Engineer: The target is a bacterial Immunity protein 35 domain-containing protein, possibly a single domain of it: MSKAITLIEAKIKAYAYLKENPVLINRMELIIIDEYTIEFEYGWAFFYQTKKFIETGDIFDAIVVGALIVNKFTGNLFETGTARTAEEYIEEYVEECRSKF

The starting binder is a nanobody: QVQLVESGGGLVQAGGSLRLSCAASGIFGFFFRTAWYRQDPGKQRALVARILFNGRTKYDDSVKGRFTISRDNAKNTVHLQMNSLKPEDTAVYYCNAVYAFNLDEYWGQGTQVTVSS

Structure prediction before any mutation:
Amino acid sequence: MSKAITLIEAKIKAYAYLKENPVLINRMELIIIDEYTIEFEYGWAFFYQTKKFIETGDIFDAIVVGALIVNKFTGNLFETGTARTAEEYIEEYVEECRSKF
Amino acid sequence: QVQLVESGGGLVQAGGSLRLSCAASGIFGFFFRTAWYRQDPGKQRALVARILFNGRTKYDDSVKGRFTISRDNAKNTVHLQMNSLKPEDTAVYYCNAVYAFNLDEYWGQGTQVTVSS
Repeated sequence: MSKAITLIEAKIKAYAYLKENPVLINRMELIIIDEYTIEFEYGWAFFYQTKKFIETGDIFDAIVVGALIVNKFTGNLFETGTARTAEEYIEEYVEECRSKF
Repeated sequence: QVQLVESGGGLVQAGGSLRLSCAASGIFGFFFRTAWYRQDPGKQRALVARILFNGRTKYDDSVKGRFTISRDNAKNTVHLQMNSLKPEDTAVYYCNAVYAFNLDEYWGQGTQVTVSS
């Protein structure tokens, strides 16, 4: 049986997703904010923002985007919506994982 | 759902200290801005101190040098250390946060600080 991926491997997948699938922000550098990463039973939820927002703290430099969930057992990545909290999306994700066994 | 719960208020003599705490239930560490506001009887809420995502702080002039805002991301809490308290610091203090993820704004229920002369 394949072992779970590590946090480092998951973060690499998240950055690959951000670099390969820019919707409307091709010119913006996006940074995963490590201290806000949430570890849970099935993996990690990564929070990211523009480098400019991280440096300035100015709300006008921010983007509104979902969190990136990487499953440590499958390696699959899921981008959440933004209508709810990231924690609520994680709870939904966990429930779906448990119901599928 | 996100909830903000303040604690640490109470009655203290002038010159004393209090430490207010605000615990956020829900998503750890996702606030763009957290702040403390005060409300005097019959007045609108006024900013006392705020701390941004990147650690930058701002204080009302009346509390500079006496109050310190700080954030503990690991515990998803923000604190206001209130030193050299004066009777005019008496107010209800509210925790406020702007969620960085979707920019929603949240308020606590408030905690009473009373400074006796």

How does it sit?

Analyst: It has no reliable placement on the target. All structures and binding effects here are predictions, not measurements. Numbering runs sequentially along each chain, without an antibody scheme.

Engineer: What does F53L/Y99N/A100L do in the binder's CDR2 and CDR3 loops?

Analyst: Predicted affinity falls, so the starting design remains the parent sequence. The edits remove two aromatic rings and enlarge an alanine, but neither design docks reliably enough to explain the result.

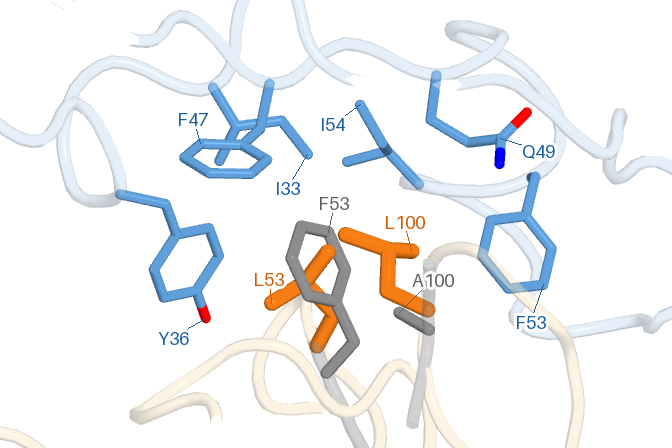
F53L and A100L are shown near target Y36, F47 and F53, with old side chains gray, new ones orange and target residues blue. Here and below, any dashes link polar atoms that lie close in one sampled model; the discussion ignores those that don't recur across predictions.

Engineer: And F30D, in CDR1?

Analyst: Predicted affinity is about the same, and the edit is not kept. Trading a ring for an acid leaves the placement unresolved.

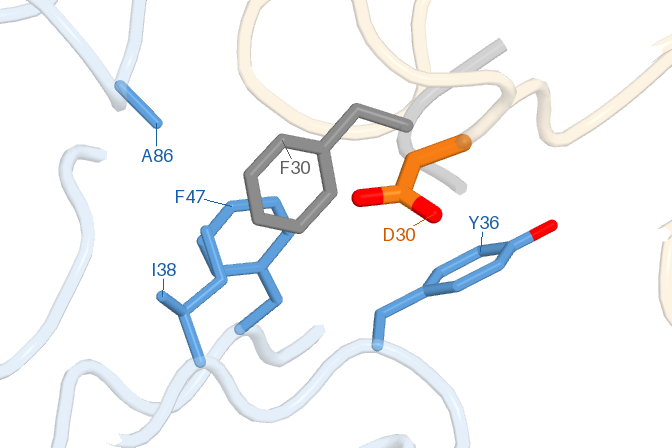
F30D is shown with target Y36, I38, F47 and A86.

Engineer: What about F28Y/F53P/A100Q/L103I, across all three loops?

Analyst: This variant is a poorer predicted binder and is dropped. Proline restricts the backbone, but without a dependable pose the cause is unclear.

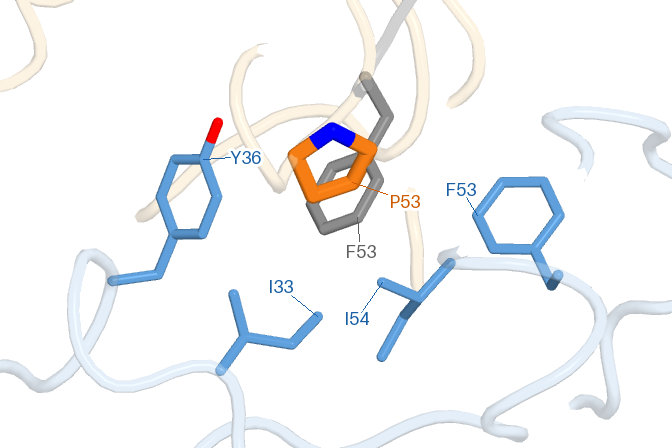
F53P is shown with target I33, Y36, F53 and I54.

Engineer: How does R33Y fare in CDR1?

Analyst: It is expected to help, and it enters the parent sequence. The nanobody now has a defined pose, although its Y33 makes no consistent target contact. Replacing a flexible, positive side chain with a neutral ring may act indirectly, perhaps through loop shape.

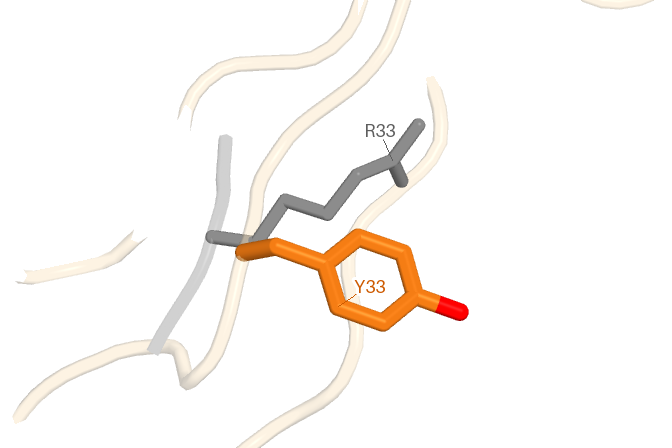
R33Y is shown with no target residue close enough to draw.

Engineer: What happens with F28V/Y99R/F101I/N102S?

Analyst: The predicted effect is negative, so the parent sequence stays. Before the edits, binder F28 rests against target I38, A86, E87 and I90. Binder Y99 hydrogen-bonds to the target's A86 backbone, and binder F101 covers a patch around target F47. Afterward the pose is uncertain, possibly because so much aromatic surface disappears at once.

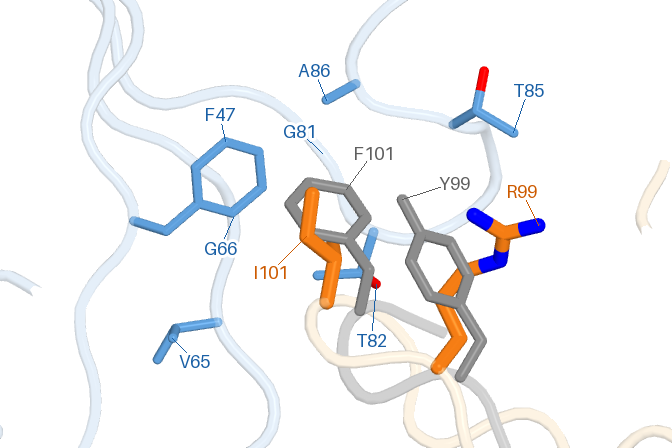
F101I and Y99R are shown with target F47, T82, T85 and A86.

Engineer: And L52M/F101I/N102G/D104K?

Analyst: Predicted affinity rises sharply, and this becomes the parent sequence. In CDR3, I101 retains contact with target F47, A67, T82 and A86, a smaller patch than phenylalanine covers. Where N102 only grazes the target, G102 forms a backbone-to-backbone hydrogen bond with target V65. Binder M52 adds target F53 to its G57 contact, and K104 brushes target A83. Having no side chain may let glycine bring the backbones together, but this variant isolates no edit.

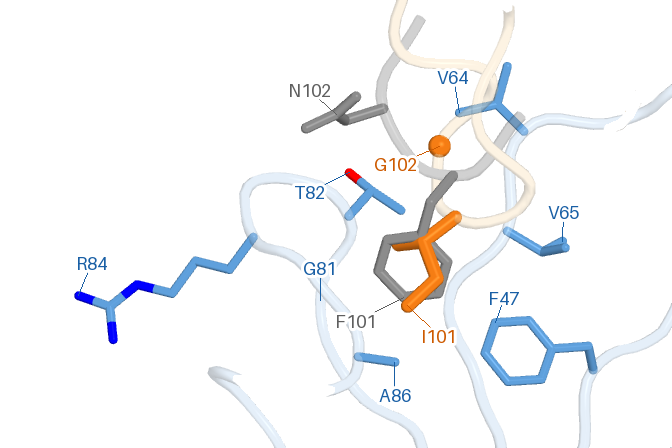
F101I and N102G are shown with target F47, V65, T82 and A86.

Engineer: What comes of F31W/I101L/G102D?

Analyst: It is a far poorer predicted binder and is discarded. The binder's backbone hydrogen bonds from position 31 to target Y36 and from 102 to target V65 vanish. Binder L101 still reaches target F47 and A86 but loses A67 and T82. Any of these losses could contribute.

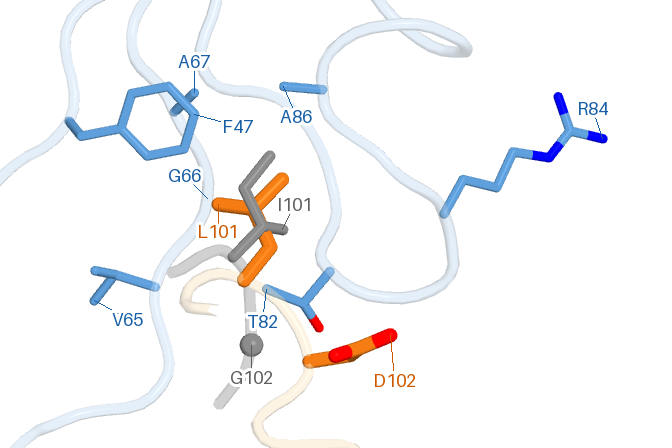
I101L and G102D are shown with target F47, V65, A67 and T82.

Engineer: What about G102T alone?

Analyst: Predicted affinity falls steeply, so glycine stays. The pose containing the bond to target V65 gives way to an uncertain one. This single edit suggests that the site has little room for a side chain, or needs a backbone shape that glycine adopts more easily.

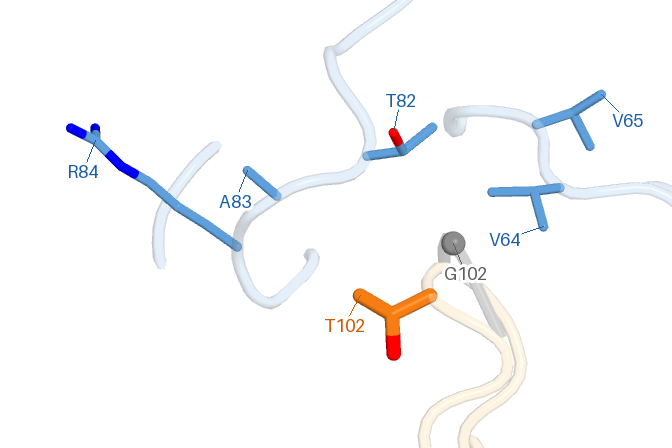
G102T is shown with target V64, V65 and T82.

Engineer: How does N54L/A100M/I101M compare?

Analyst: It is expected to hurt and is not carried forward. Leucine cannot reproduce binder N54's hydrogen bond to the target's I54 backbone. Binder position 100 shifts from target F47 to Y36, while M101 gains target G66 and Y89 but loses T82. The longer methionines may fit less well, though the lost bond could also be responsible.

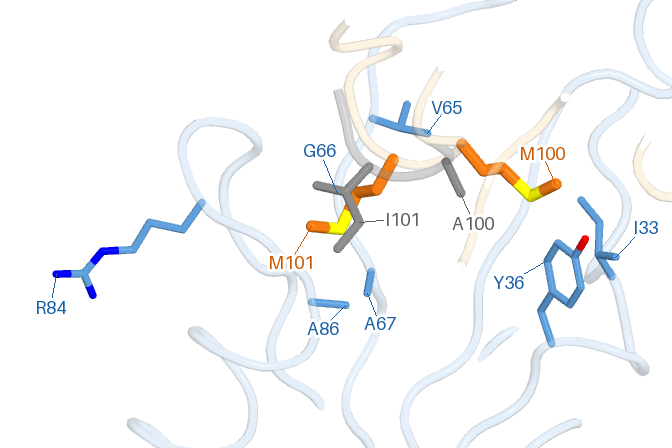
I101M and A100M are shown with target Y36, G66, A67 and A86.

Engineer: And F32L, in CDR1?

Analyst: This is a better predicted binder and becomes the parent sequence. Binder F32 touches target I33, Y36, Q49 and F53, whereas leucine keeps only F53. Binder R56 also loses its hydrogen bond to the target's T56 backbone. These losses do not explain the gain, although a smaller hydrophobic side chain may be easier to accommodate.

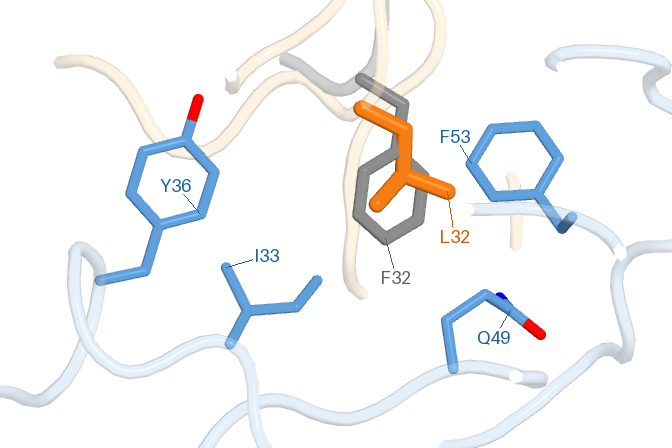
F32L is shown with target I33, Y36, Q49 and F53.

Engineer: What does Y33L/M52N/R56Q do?

Analyst: Predicted affinity falls, leaving the parent sequence unchanged. Binder L33 preserves tyrosine's contacts with target F53 and I59. However, N52 gives up methionine's packing against target F53 and merely skims G57, while Q56 bonds to the target backbone at E55 but no longer I54. A short polar residue at 52 may suit this hydrophobic surface poorly, though the edits cannot be separated.

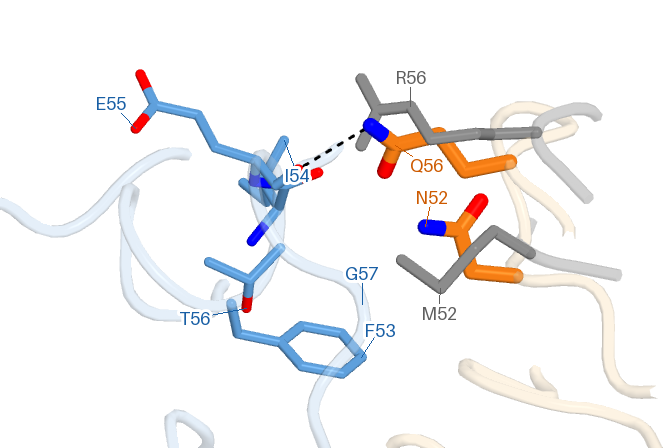
R56Q and M52N are shown with target F53, I54, E55 and G57.

Engineer: How about G29R/R56L/V98L?

Analyst: The predicted effect is positive, and all three edits join the parent sequence. Binder position 29, previously without a stable contact, now forms a salt bridge with target E87. In CDR3, L98 lies against target F53 and I59, where the shorter valine hardly reaches I59. Binder L56 gives up arginine's hydrogen bonds to the target backbone, so the new charge pair and packing plausibly outweigh that loss.

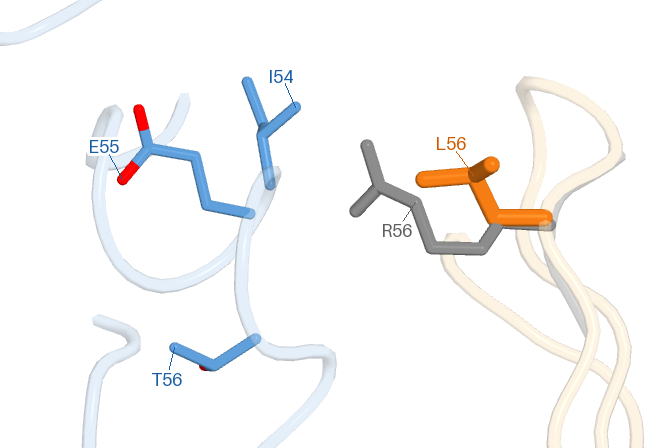
R56L is shown with target I54, E55 and T56.

Engineer: What does F30D do in this background?

Analyst: Here it is expected to hurt, so phenylalanine stays. Binder F30 nestles against target Y36, I38 and F47. Aspartate keeps only F47 and puts negative charge near target E87, whose salbridge partner, binder R29, disengages. Lost packing and repulsion are likely causes. The same edit may be neutral in the starting design because there is no settled interface to disturb.

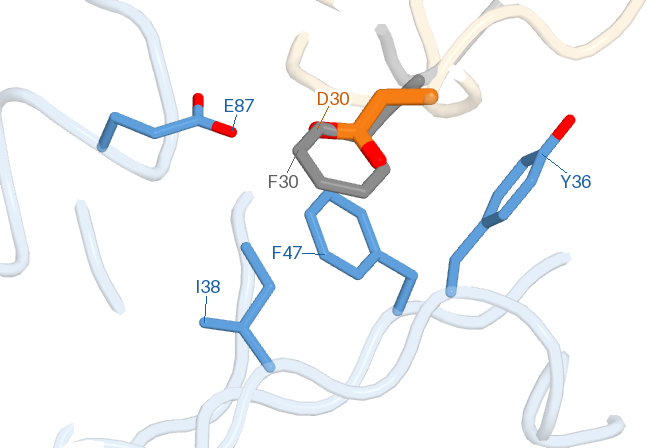
F30D is shown with target Y36, I38, F47 and E87.

Engineer: And F28R/R50Q/G102N?

Analyst: The predicted effect is strongly negative, and the variant is set aside. Binder R28 loses the ring's contact with target T85, and the salt bridge to target E87 breaks. Binder Q50 still hydrogen-bonds to target G57 but no longer packs against it. At binder 102, asparagine bonds to the backbone of target T82 in place of glycine's bond to V65. This fits a preference for glycine, without isolating it.

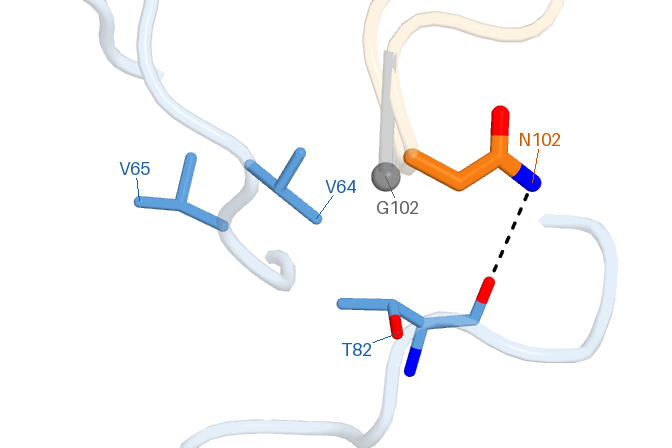
G102N is shown with target V64, V65 and T82.

Engineer: What about F31W alone?

Analyst: Predicted affinity is essentially unchanged, and the parent sequence keeps F31. The hydrogen bond to target Y36 persists, as suits a bond made through the binder's backbone. The large fall with F31W/I101L/G102D therefore probably depends on its CDR3 edits.

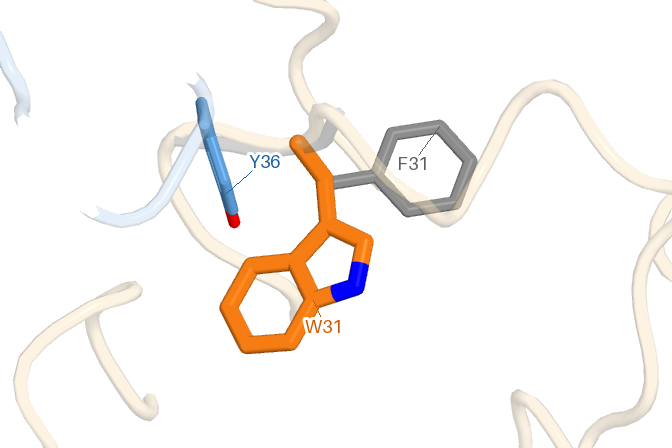
F31W is shown with target Y36.

Engineer: How does R50Y/F53K/N54R/I101Y fare?

Analyst: It is a much poorer predicted binder and is not kept. Binder R54 gains a salt bridge with target E35, and Y101 hydrogen-bonds to the target backbone at Y36 and F47. But binder Y50 loses target G57, and K53 loses the ring's packing against target I33 and I54. The binder's R29 also separates from target E87, and its F30 from target F47. The new polar bonds apparently cannot compensate for this disruption.

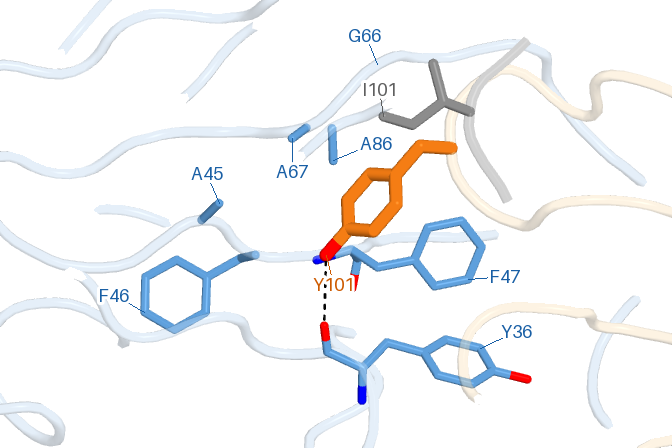
I101Y is shown with target Y36, F46, F47, A67 and A86.

Engineer: Which design is best overall?

Analyst: The one carrying G29R/F32L/R33Y/L52M/R56L/V98L/F101I/N102G/D104K. It is a far better predicted binder than the start, with a confidently modelled interface.

Its sequence is: QVQLVESGGGLVQAGGSLRLSCAASGIFRFFLYTAWYRQDPGKQRALVARIMFNGLTKYDDSVKGRFTISRDNAKNTVHLQMNSLKPEDTAVYYCNALYAIGLKEYWGQGTQVTVSS

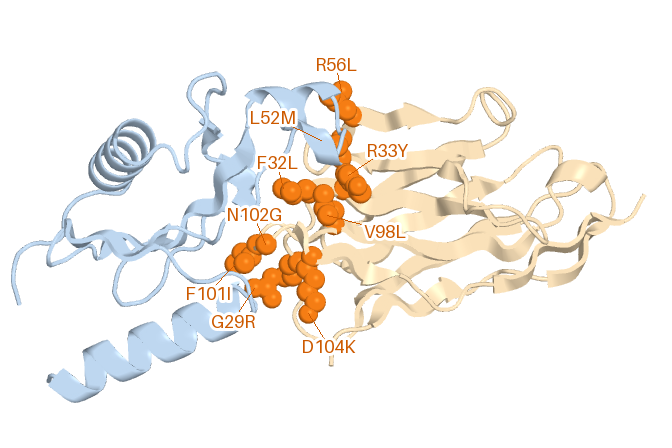
The final complex is shown with the target pale blue, the binder pale orange and side chains that differ from the start as orange spheres.

Engineer: What does this target want from a binder?

Analyst: The predictions favor hydrophobic packing combined with close backbone contact. In CDR3, the clearest preference is glycine at 102, bonded to target V65. Beside it, small A100 and branched I101 meet target F47, aromatic Y99 lies on target T85, and L103 covers target A62 through V64.

In CDR1, they favor a ring at 30 against target Y36, I38 and F47, leucine over phenylalanine at 32, and tyrosine over arginine at 33. Position 31 accepts phenylalanine or tryptophan.

Binder L32, Y33, M52 and L98 surround target F53, while the binder's own F53 meets target I33, Y36 and I54. Binder R29 pairs with target E87, and binder R50 bonds to the target's G57 backbone. Support for these arginines, and for M52, F53, L98 and I101, comes only from combined edits.

The predictions argue against a side chain at binder position 102 or an acid at 30. More tentatively, they disfavor replacing the hydrophobic residues at 28, 52 and 53 with polar or charged ones, even when new hydrogen bonds appear elsewhere.